User: The target is an ABM domain-containing protein from Rhodobacterales: MSYVTITTWEIEDGIDYDIFLRAIEEKRLPALKGFGASRVTVIRTSNRTSAAITEWPDKATRDAAELKIDEVRRSVHKEDRTRMTGEMKGQIVADV
The starting binder is an antibody Fv: VH: QVQLVQSGAEVKKPGASVKVSCKASGYTFTDFFINWVRQATGQGLEWMGWIFPGIGITGYAQKFQGRVTMTRNTSISTAYMELSSLRSEDTAVYYCAREVTGPSVYVLGYWGQGTTVTVSS VL: QSVLTQPPSVSAAPGQKVTISCSGSSSNIGSNPVSWYQQLPGTAPKLLIYDNNKRPSGIPDRFSGSKSGTSATLGITGLQTGDEADYYCGTRPDEDSLDGVFGGGTKLTVL

Folding the sequences together gives this model.
Amino acid sequence: MSYVTITTWEIEDGIDYDIFLRAIEEKRLPALKGFGASRVTVIRTSNRTSAAITEWPDKATRDAAELKIDEVRRSVHKEDRTRMTGEMKGQIVADV
Amino acid sequence: QVQLVQSGAEVKKPGASVKVSCKASGYTFTDFFINWVRQATGQGLEWMGWIFPGIGITGYAQKFQGRVTMTRNTSISTAYMELSSLRSEDTAVYYCAREVTGPSVYVLGYWGQGTTVTVSS
Amino acid sequence: QSVLTQPPSVSAAPGQKVTISCSGSSSNIGSNPVSWYQQLPGTAPKLLIYDNNKRPSGIPDRFSGSKSGTSATLGITGLQTGDEADYYCGTRPDEDSLDGVFGGGTKLTVL
């Protein structure tokens, strides 16, 4: 059964959302795909906030990637100055 | 099948730099960490650092911080390790190795053949 | 000197059993999976054991691994002259790092 991580992010004052978007497209998304994510969707929730919805084939695949995900987050934070404000994880129990 | 093929032996003088290449095949190069490990003659394995080729981020052992640079060229599936300010104690065989991924394991399952670097006057 | 301590050498006769120990700490072996590597003379290391006790495809079952507390053990039964090699344990230095660390190595002589 597929597994999902939902993360929420805030962009530091004075940082352009387009800097964050570039980091998403060039670094965060390619890394997650490489770690085994099956789909990643990023939405803009305000001028300074975003959410990422990451689908994984299973929980084991996501858990094996945990340290790598943490390292990517630390590295990219130096460039786009975003911080994670929340995280939810769970198994998909119904969809269409 | 996964293969890592390294560049040939190098002889360098103290103070010079060396850049060792590691060409990967048989897998998606951008998806897996590459580690560099060296071994001086008659000595044990010494971990040097890693690179994640997908986005080019690196982590270096403290001993090599400031002297080592790990890079890659994704268009030719090749990783590089450059060591500067060479000293005689840097004489060693340098290996690239790819991790094996799994739920609970970060281990070096695939190794290059090694590149001998000799530093002598 | 490695933070993972291995005996410098061990020896045994063909057909016998040998064990190779690897001692660490709570932050490394105690918190992380242990791997073992075989290095035959003049060759690159080869992964022998991962995740404490699992064998990659192609490694015979006379090679075994275990972990207890802050120590790990490689067991080799039915020793063959071709097992004469250096053996290294490896793990991470702490549970939050992608870094590697190796034991100092153990030379196995088959007499």
């Amino acid at each position: 059964m597929s597994y999902v991580t939902i993360t929420t992010w805030e962009i530091e004052d004075g940082i352009d959302y387009d800097i964050f978007l570039r980091a998403i497209e060039e670094k965060r998304l390619p890394a997650l795909k490489g770690f085994g994510a099956s789909r990643v969707t990023v939405i803009r929730t305000s001028n300074r906030t975003s959410a990422a919805i990451t689908e994984w084939p299973d929980k084991a695949t996501r858990d094996a990637a945990e340290l790598k995900i943490d390292e990517v987050r630390r590295s990219v934070h130096k460039e786009d100055r975003t911080r994670m404000t929340g995280e939810m994880k769970g198994q998909i129990v119904a969809d269409v | 099948q996964v293969q890592l093929v390294q560049s040939g032996a190098e002889v360098k003088k103290p103070g010079a730099s060396v850049k060792v290449s590691c060409k990967a095949s048989g897998y998606t190069f951008t998806d897996f960490f590459i580690n560099w490990v060296r071994q001086a003659t008659g000595q044990g394995l010494e971990w040097m650092g890693w690179i994640f080729p997908g986005i080019g981020i690196t982590g270096y052992a403290q001993k090599f911080q400031g002297r080592v640079t790990m890079t890659r060229n994704t268009s030719i599936s090749t990783a590089y390790m450059e060591l500067s300010s060479l000293r005689s104690e840097d004489t060693a065989v340098y290996y690239c190795a790819r991790e094996v991924t799994g739920p609970s394991v970060y281990v070096l399952g695939y190794w290059g053949q090694g590149t001998t670097v000799t530093v002598s006057s | 000197q490695s933070v993972l301590t291995q005996p410098p050498s061990v020896s045994a006769a063909p057909g016998q059993k040998v064990t190779i120990s690897c001692s660490g700490s709570s932050s490394n072996i105690g918190s992380n999976p242990v791997s073992w590597y075989q290095q035959l003379p003049g060759t690159a290391p080869k992964l022998l054991i991962y995740d404490n006790n699992k064998r990659p495809s192609g490694i015979p079952d006379r090679f075994s691994g275990s972990k207890s507390g802050t120590s790990a053990t490689l067991g080799i039964t039915g020793l063959q002259t071709g097992d004469e090699a250096d053996y290294y344990c490896g793990t991470r230095p702490d549970e939050d790092s992608l870094d590697g660390v190796f034991g100092g190595g153990t030379k196995l002589t088959v007499l």
Where do they meet?

Model: On a largely helical surface. H: and L: mark the antibody's heavy and light chains, each numbered sequentially; target residues have no prefix.

In CDR-H1, H:D31 rests on G34, and H:F33 on F35 and K68. In CDR-H2, H:W50, H:F52, H:I55 and H:I57 together cover K27, A31, F35, E71, V72 and S75. H:E99 in CDR-H3 forms a salt bridge with K68, while L:L98 in CDR-L3 meets L67, K68 and E71. All structures and outcomes here are computed, with no experiment behind them.

User: Do G to P at position H:102 and P to Q at position H:103 strengthen or weaken the complex?

Model: Both original CDR-H3 residues graze A64, and H:P103 also brushes A60. The mutations greatly strengthen the predicted complex, so this variant becomes the parent sequence, the best so far and the base for further mutations.

H:Q103 hydrogen-bonds to the F35 backbone and lies against F35, A64 and A65. The backbones of H:P102 and H:S104 hydrogen-bond to K68, and H:V105 reaches L67. Moving the proline may shape the loop around K68, though neither mutation is tested alone.

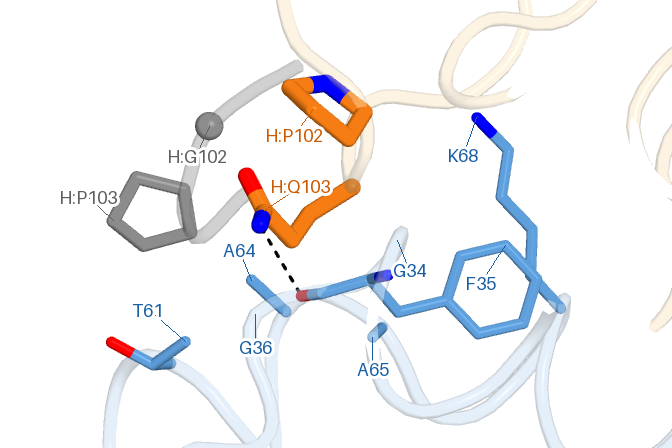
G to P at H:102 and P to Q at H:103 near F35, A64 and K68, with the old binder overlaid on the new pose, old side chains gray, new ones orange and target residues blue. Only one of the repeated predictions is pictured each time, with dashes for its possible hydrogen bonds; the text follows the consensus of the predictions, so the two can differ.

User: Is P to A at position H:102, with R to K at position L:92, a predicted improvement on the parent sequence?

Model: H:P102 bonds to K68 through its backbone, and L:R92 in CDR-L3 skims L67. The prediction is a large step backward. No reliable pose emerges. Alanine may loosen a loop that proline holds in shape, but the light-chain mutation could also contribute.

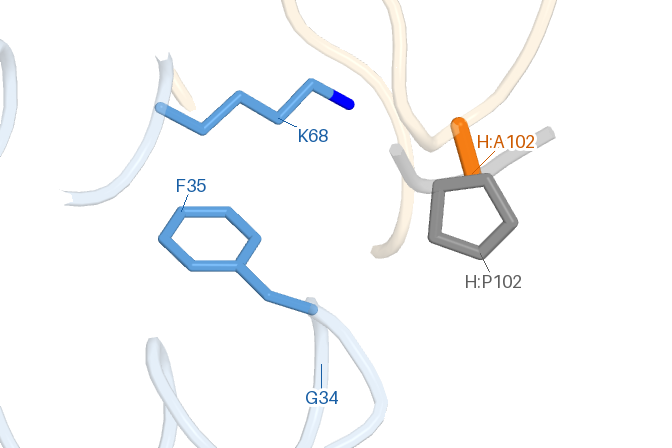
P to A at H:102, with G34, F35 and K68.

User: Would I regret ordering D to F at position H:31 with I to F at position H:57?

Model: H:D31 contacts G34, and H:I57 contacts V72 and S75. You probably would, as predicted binding gets worse. H:F31 touches K33 and G34, while H:F57 keeps isoleucine's partners, so the contacts don't explain the decline.

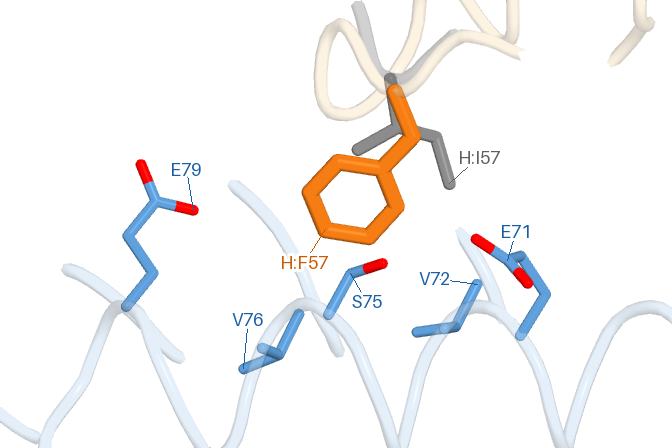
I to F at H:57, beside V72 and S75.

User: Do E to Y at position H:99 and S to Y at position H:104 improve complementarity?

Model: Both existing residues hold K68, H:E99 by its charge and H:S104 by its backbone. No, modelled binding worsens sharply, leaving no dependable pose. Tyrosine cannot replace the salt bridge, and the added rings may crowd the loop.

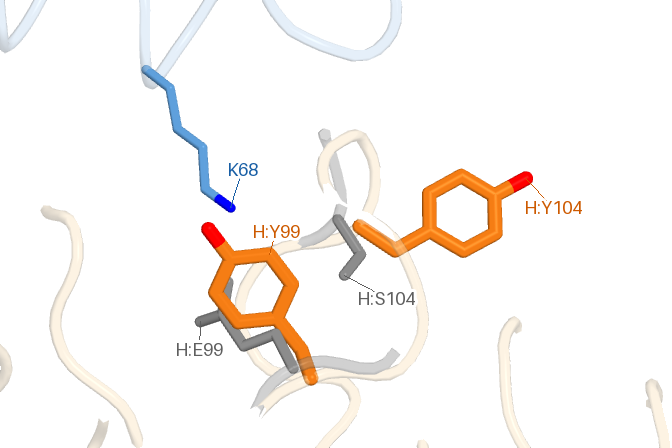
E to Y at H:99 and S to Y at H:104 near K68, overlaid on the parent sequence's pose.

User: Quick question: do Q to A at position H:103 and V to P at position H:105 make it bind better?

Model: H:Q103 engages F35, A64 and A65, while H:V105 lies against L67 and K68. No, it is predicted to bind much worse. H:A103 retains only A64, H:P105 just grazes A64 and K68, and H:S104 loses its bond to K68. Alanine probably leaves a gap, and proline may distort the neighboring backbone.

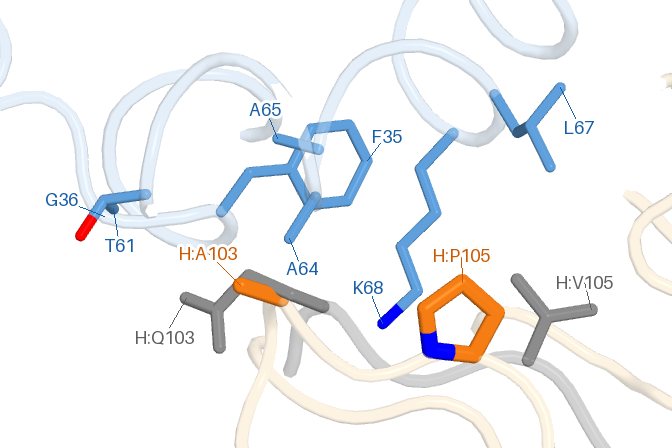
Q to A at H:103 and V to P at H:105, with F35, A64, L67 and K68.

User: Does binding survive F to Y at position H:52 and D to G at position L:94 intact?

Model: H:F52 sits on A31 and F35; L:D94 in CDR-L3 has no lasting target contact. Yes, and predicted binding improves, so both mutations enter the parent sequence. H:Y52 keeps the same partners, L:G94 stays out of steady contact, and H:D31 eases away from G34. These contacts leave the gain unexplained.

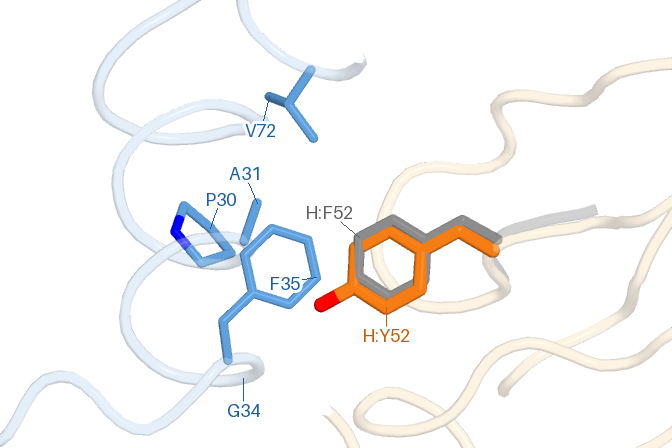
F to Y at H:52, beside A31 and F35.

User: Do I to Y at position H:57 and E to S at position L:95 strengthen or weaken the complex?

Model: H:I57 rests on V72 and S75, and L:E95 in CDR-L3 brushes L67. The pair weakens the modelled complex considerably. H:Y57 meets S75 and V76 but leaves V72, while L:S95 still brushes L67. Alongside the phenylalanine variant, this suggests that rings suit H:57 poorly, although both variants carry another mutation.

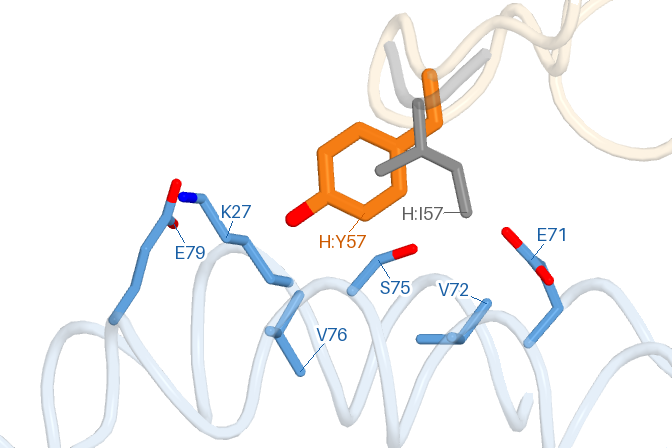
I to Y at H:57, with V72, S75 and V76.

User: Is E to Q at position H:99, with Q to A at position H:103, expected to improve on the parent sequence?

Model: H:E99 pairs with K68, while H:Q103 bonds to the F35 backbone and touches F35, A64 and A65. No, the prediction is a major setback, without a trustworthy pose. Glutamine keeps glutamate's approximate shape but lacks its charge, and alanine offers little packing surface. Either loss could matter.

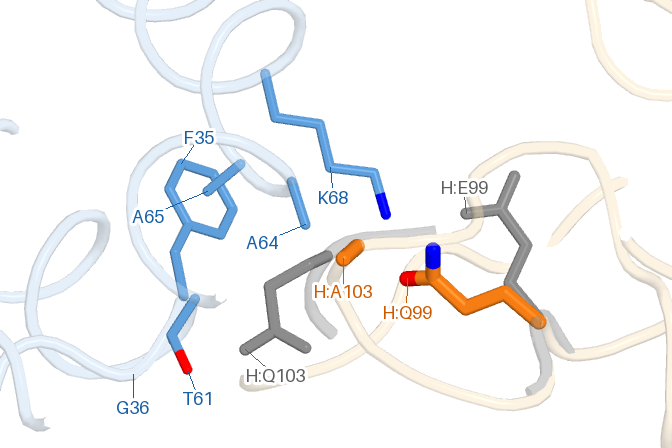
E to Q at H:99 and Q to A at H:103 near F35 and K68, overlaid on the parent sequence's pose.

User: Binding-wise, would I regret F to V at position H:33 with S to G at position L:97?

Model: H:F33 lies against F35 and K68, and L:S97 in CDR-L3 lightly touches L67. Probably, since computed binding gets much worse. The pose is too uncertain to assign contacts. Valine may be too short to replace the ring, while glycine could loosen the light-chain loop.

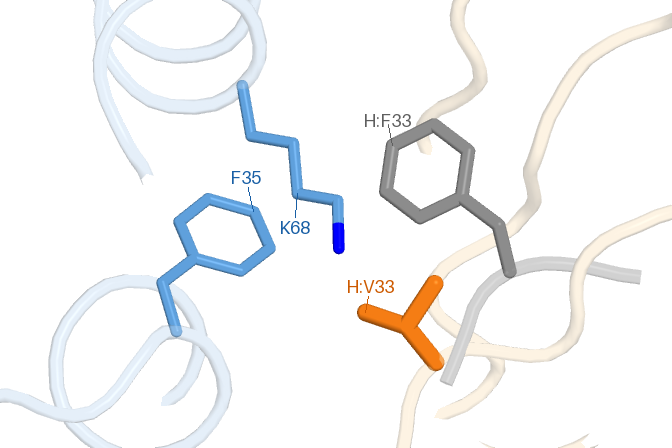
F to V at H:33, with F35 and K68.

User: Do V to D at position H:105 and E to P at position L:95 improve the fit?

Model: H:V105 leans on L67 and K68, and L:E95 skims L67. No, predicted binding falls steeply. Neither replacement holds a steady contact, and the H:S104 bond to K68 disappears. A nearby lysine doesn't guarantee a salt bridge: this spot probably presents hydrocarbon from L67 and K68, a poor setting for aspartate. The proline may contribute too.

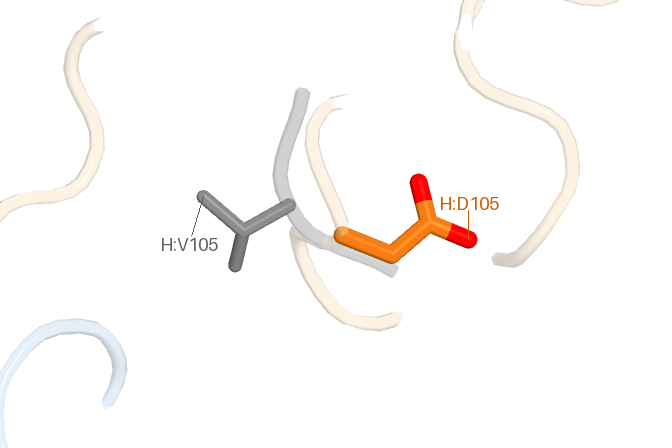
V to D at H:105, with the old binder overlaid on the new pose and no target residue near enough to draw.

User: Do D to A at position H:31 and S to R at position L:97 make it bind better?

Model: H:D31 now only grazes G34, as L:S97 does L67. No, expected binding is far worse. H:A31 has no stable contact, and L:R97 lands on S75 near R74. The pose shifts: H:I55 trades V72 for P30 and A31, the H:T58 backbone bonds to S75, H:Y52 leaves A31, and the H:E99 salt bridge breaks. That break and repulsion between the arginines plausibly outweigh the new contacts.

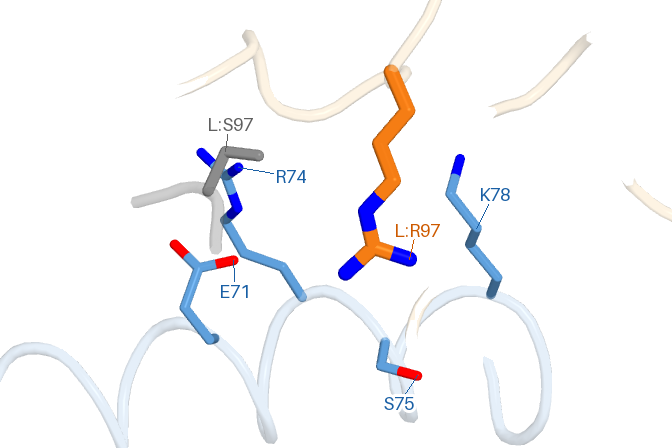
S to R at L:97 near R74 and S75, with the old binder overlaid on the new pose.

User: Does binding survive Y to H at position H:52 and L to F at position L:98 intact?

Model: H:Y52 covers A31 and F35, and L:L98 meets L67, K68 and E71. No, it weakens in the prediction. H:H52 keeps only F35, and L:F98 moves to R74 and S75 as the antibody repositions. H:W50 gains S75, H:F33 loses F35, and H:I55 exchanges K27 and V72 for A31 and F35. Phenylalanine may not fit leucine's space, and histidine offers less hydrophobic surface.

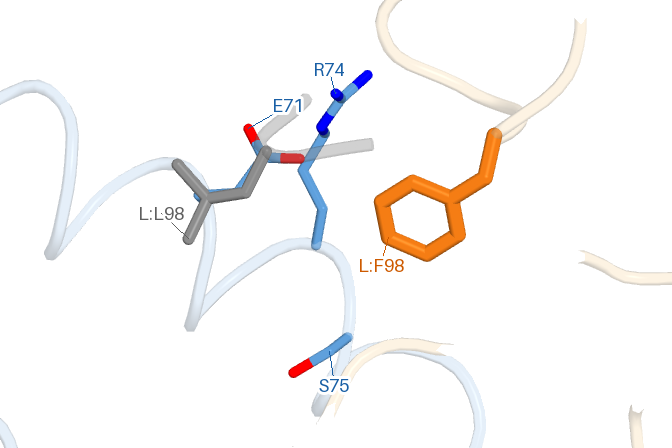
L to F at L:98 near E71, R74 and S75, with the old binder overlaid on the new pose.

User: Do D to N at position H:31 and Y to W at position H:52 strengthen or weaken the complex?

Model: H:D31 brushes G34, and H:Y52 sits on A31 and F35. They weaken the predicted complex. H:N31 settles against G34, and H:W52 adds V72 while H:I55 loses it. The larger ring may displace its neighbor, though its effect isn't isolated.

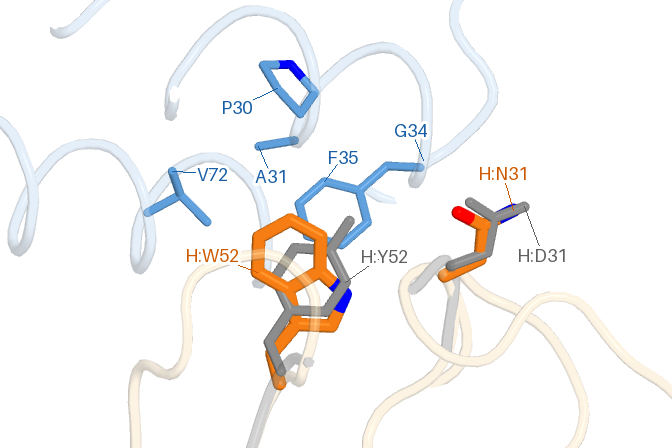
D to N at H:31 and Y to W at H:52, with A31, G34, F35 and V72.

User: Is Q to T at position H:103, with S to T at position H:104, a predicted improvement?

Model: H:Q103 contacts F35, A64 and A65 and bonds to the F35 backbone; the H:S104 backbone bonds to K68. No, it comes out roughly equal, and the parent sequence stays. H:T103 keeps the packing without the hydrogen bond, and H:T104 preserves the bond to K68. Filling the space at H:103 may therefore matter more than bonding to F35.

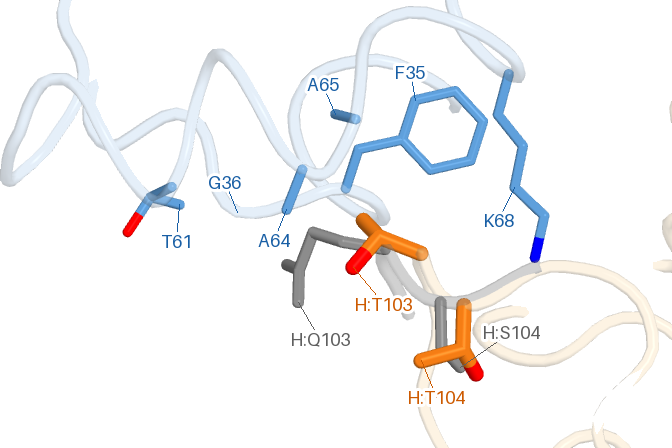
Q to T at H:103 and S to T at H:104, with F35, A64, A65 and K68.

User: Would I regret ordering F to Y at position H:33 with V to T at position H:105?

Model: H:F33 touches F35 and K68, and H:V105 touches L67 and K68. Probably, because modelled binding declines. H:Y33 keeps its partners, but H:T105 only skims L67 and K68. Each mutation introduces a hydroxyl, which may be costly to bury against nonpolar surface.

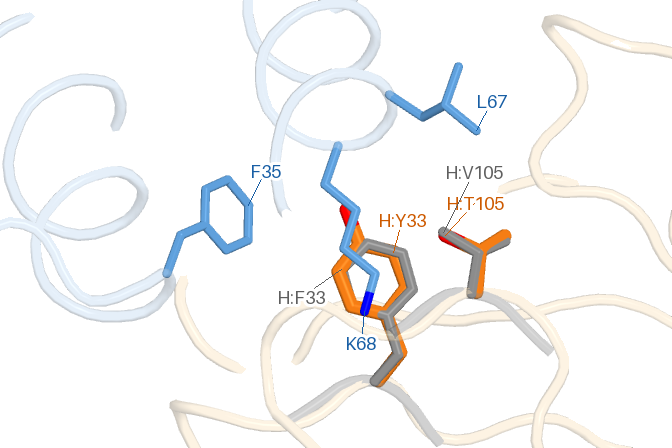
F to Y at H:33 and V to T at H:105, with F35, L67 and K68.

User: Do G to L at position H:54 and I to L at position H:55 improve complementarity?

Model: In CDR-H2, H:G54 has no persistent contact, while H:I55 meets K27 and V72. Yes, predicted binding improves, and both mutations join the parent sequence.

H:L54 covers P30 and A31, and H:L55 retains K27 and V72. H:D31 regains G34 and H:Y52 reaches V72, while H:F33 loses F35 and H:I57 loses V72. Burying the nonpolar patch at P30 and A31 is a plausible reason, though either leucine could contribute.

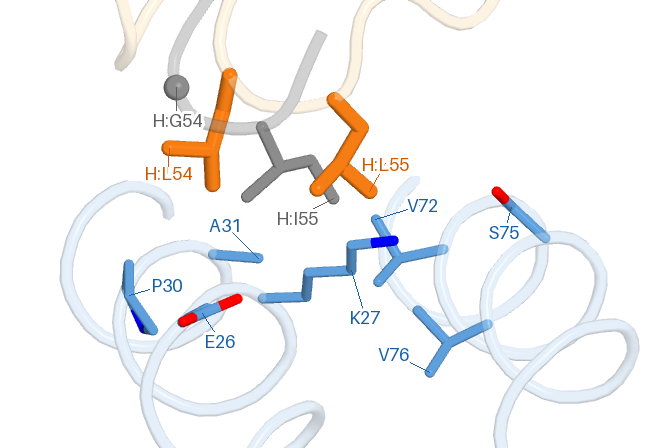
G to L at H:54 and I to L at H:55, with K27, P30, A31 and V72.

User: Quick question: do F to Y at position H:33 and E to M at position H:99 make it bind better?

Model: H:F33 rests against K68, and H:E99 forms the salt bridge to it. No, it is predicted to bind far worse, with no reliable pose. Uncharged methionine cannot pair with lysine, a likely problem in every H:99 replacement tried, though tyrosine may add to the loss.

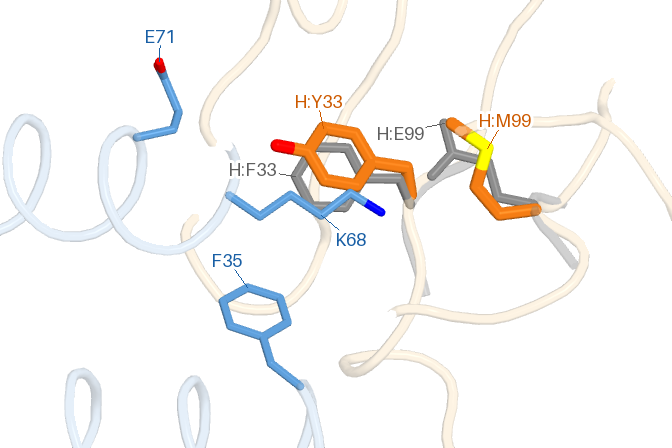
F to Y at H:33 and E to M at H:99 near F35, K68 and E71, overlaid on the parent sequence's pose.

User: Which design is best overall?

Model: The one carrying H:Y52, H:L54, H:L55, H:P102, H:Q103 and L:G94. Its interface is confidently modelled, and it is predicted to bind far better than the start.

Its sequence is: VH: QVQLVQSGAEVKKPGASVKVSCKASGYTFTDFFINWVRQATGQGLEWMGWIYPLLGITGYAQKFQGRVTMTRNTSISTAYMELSSLRSEDTAVYYCAREVTPQSVYVLGYWGQGTTVTVSS VL: QSVLTQPPSVSAAPGQKVTISCSGSSSNIGSNPVSWYQQLPGTAPKLLIYDNNKRPSGIPDRFSGSKSGTSATLGITGLQTGDEADYYCGTRPGEDSLDGVFGGGTKLTVL

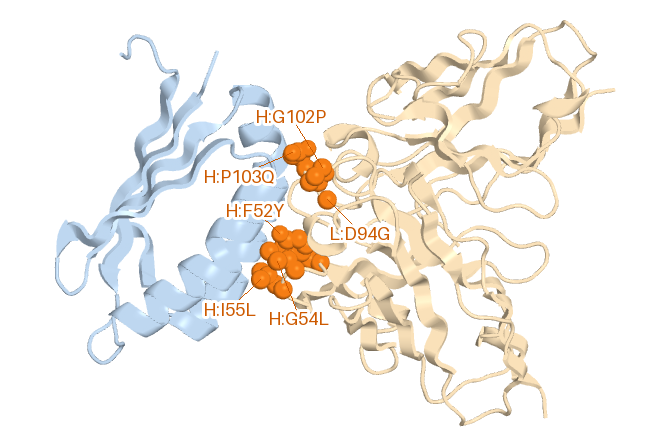
The final complex, with the target pale blue, the binder pale orange and side chains that differ from the start as orange spheres.

User: What does this target want from a binder?

Model: Because the mutations come in pairs, preferences at single positions are inferences. The predictions favor surrounding K68 with a negative charge at H:99, phenylalanine at H:33, a compact nonpolar side chain at H:105, and backbone hydrogen bonds from H:102 and H:104, probably helped by proline at H:102. H:103 needs enough bulk to reach F35, A64 and A65, which glutamine or threonine supplies.

They also favor hydrophobic coverage from CDR-H2: tyrosine at H:52 over A31, F35 and V72, leucine at H:54 over P30 and A31, leucine at H:55 against K27 and V72, and isoleucine at H:57 by S75. H:W50 meets E71, and leucine at L:98 spans L67 and E71.

They disfavor neutralizing H:99, alanine at H:102 or H:103, polar residues or proline at H:105, and valine or tyrosine at H:33. They also argue against rings at H:57 or L:98, histidine or tryptophan at H:52, and a positive charge at L:97, which can end up beside R74.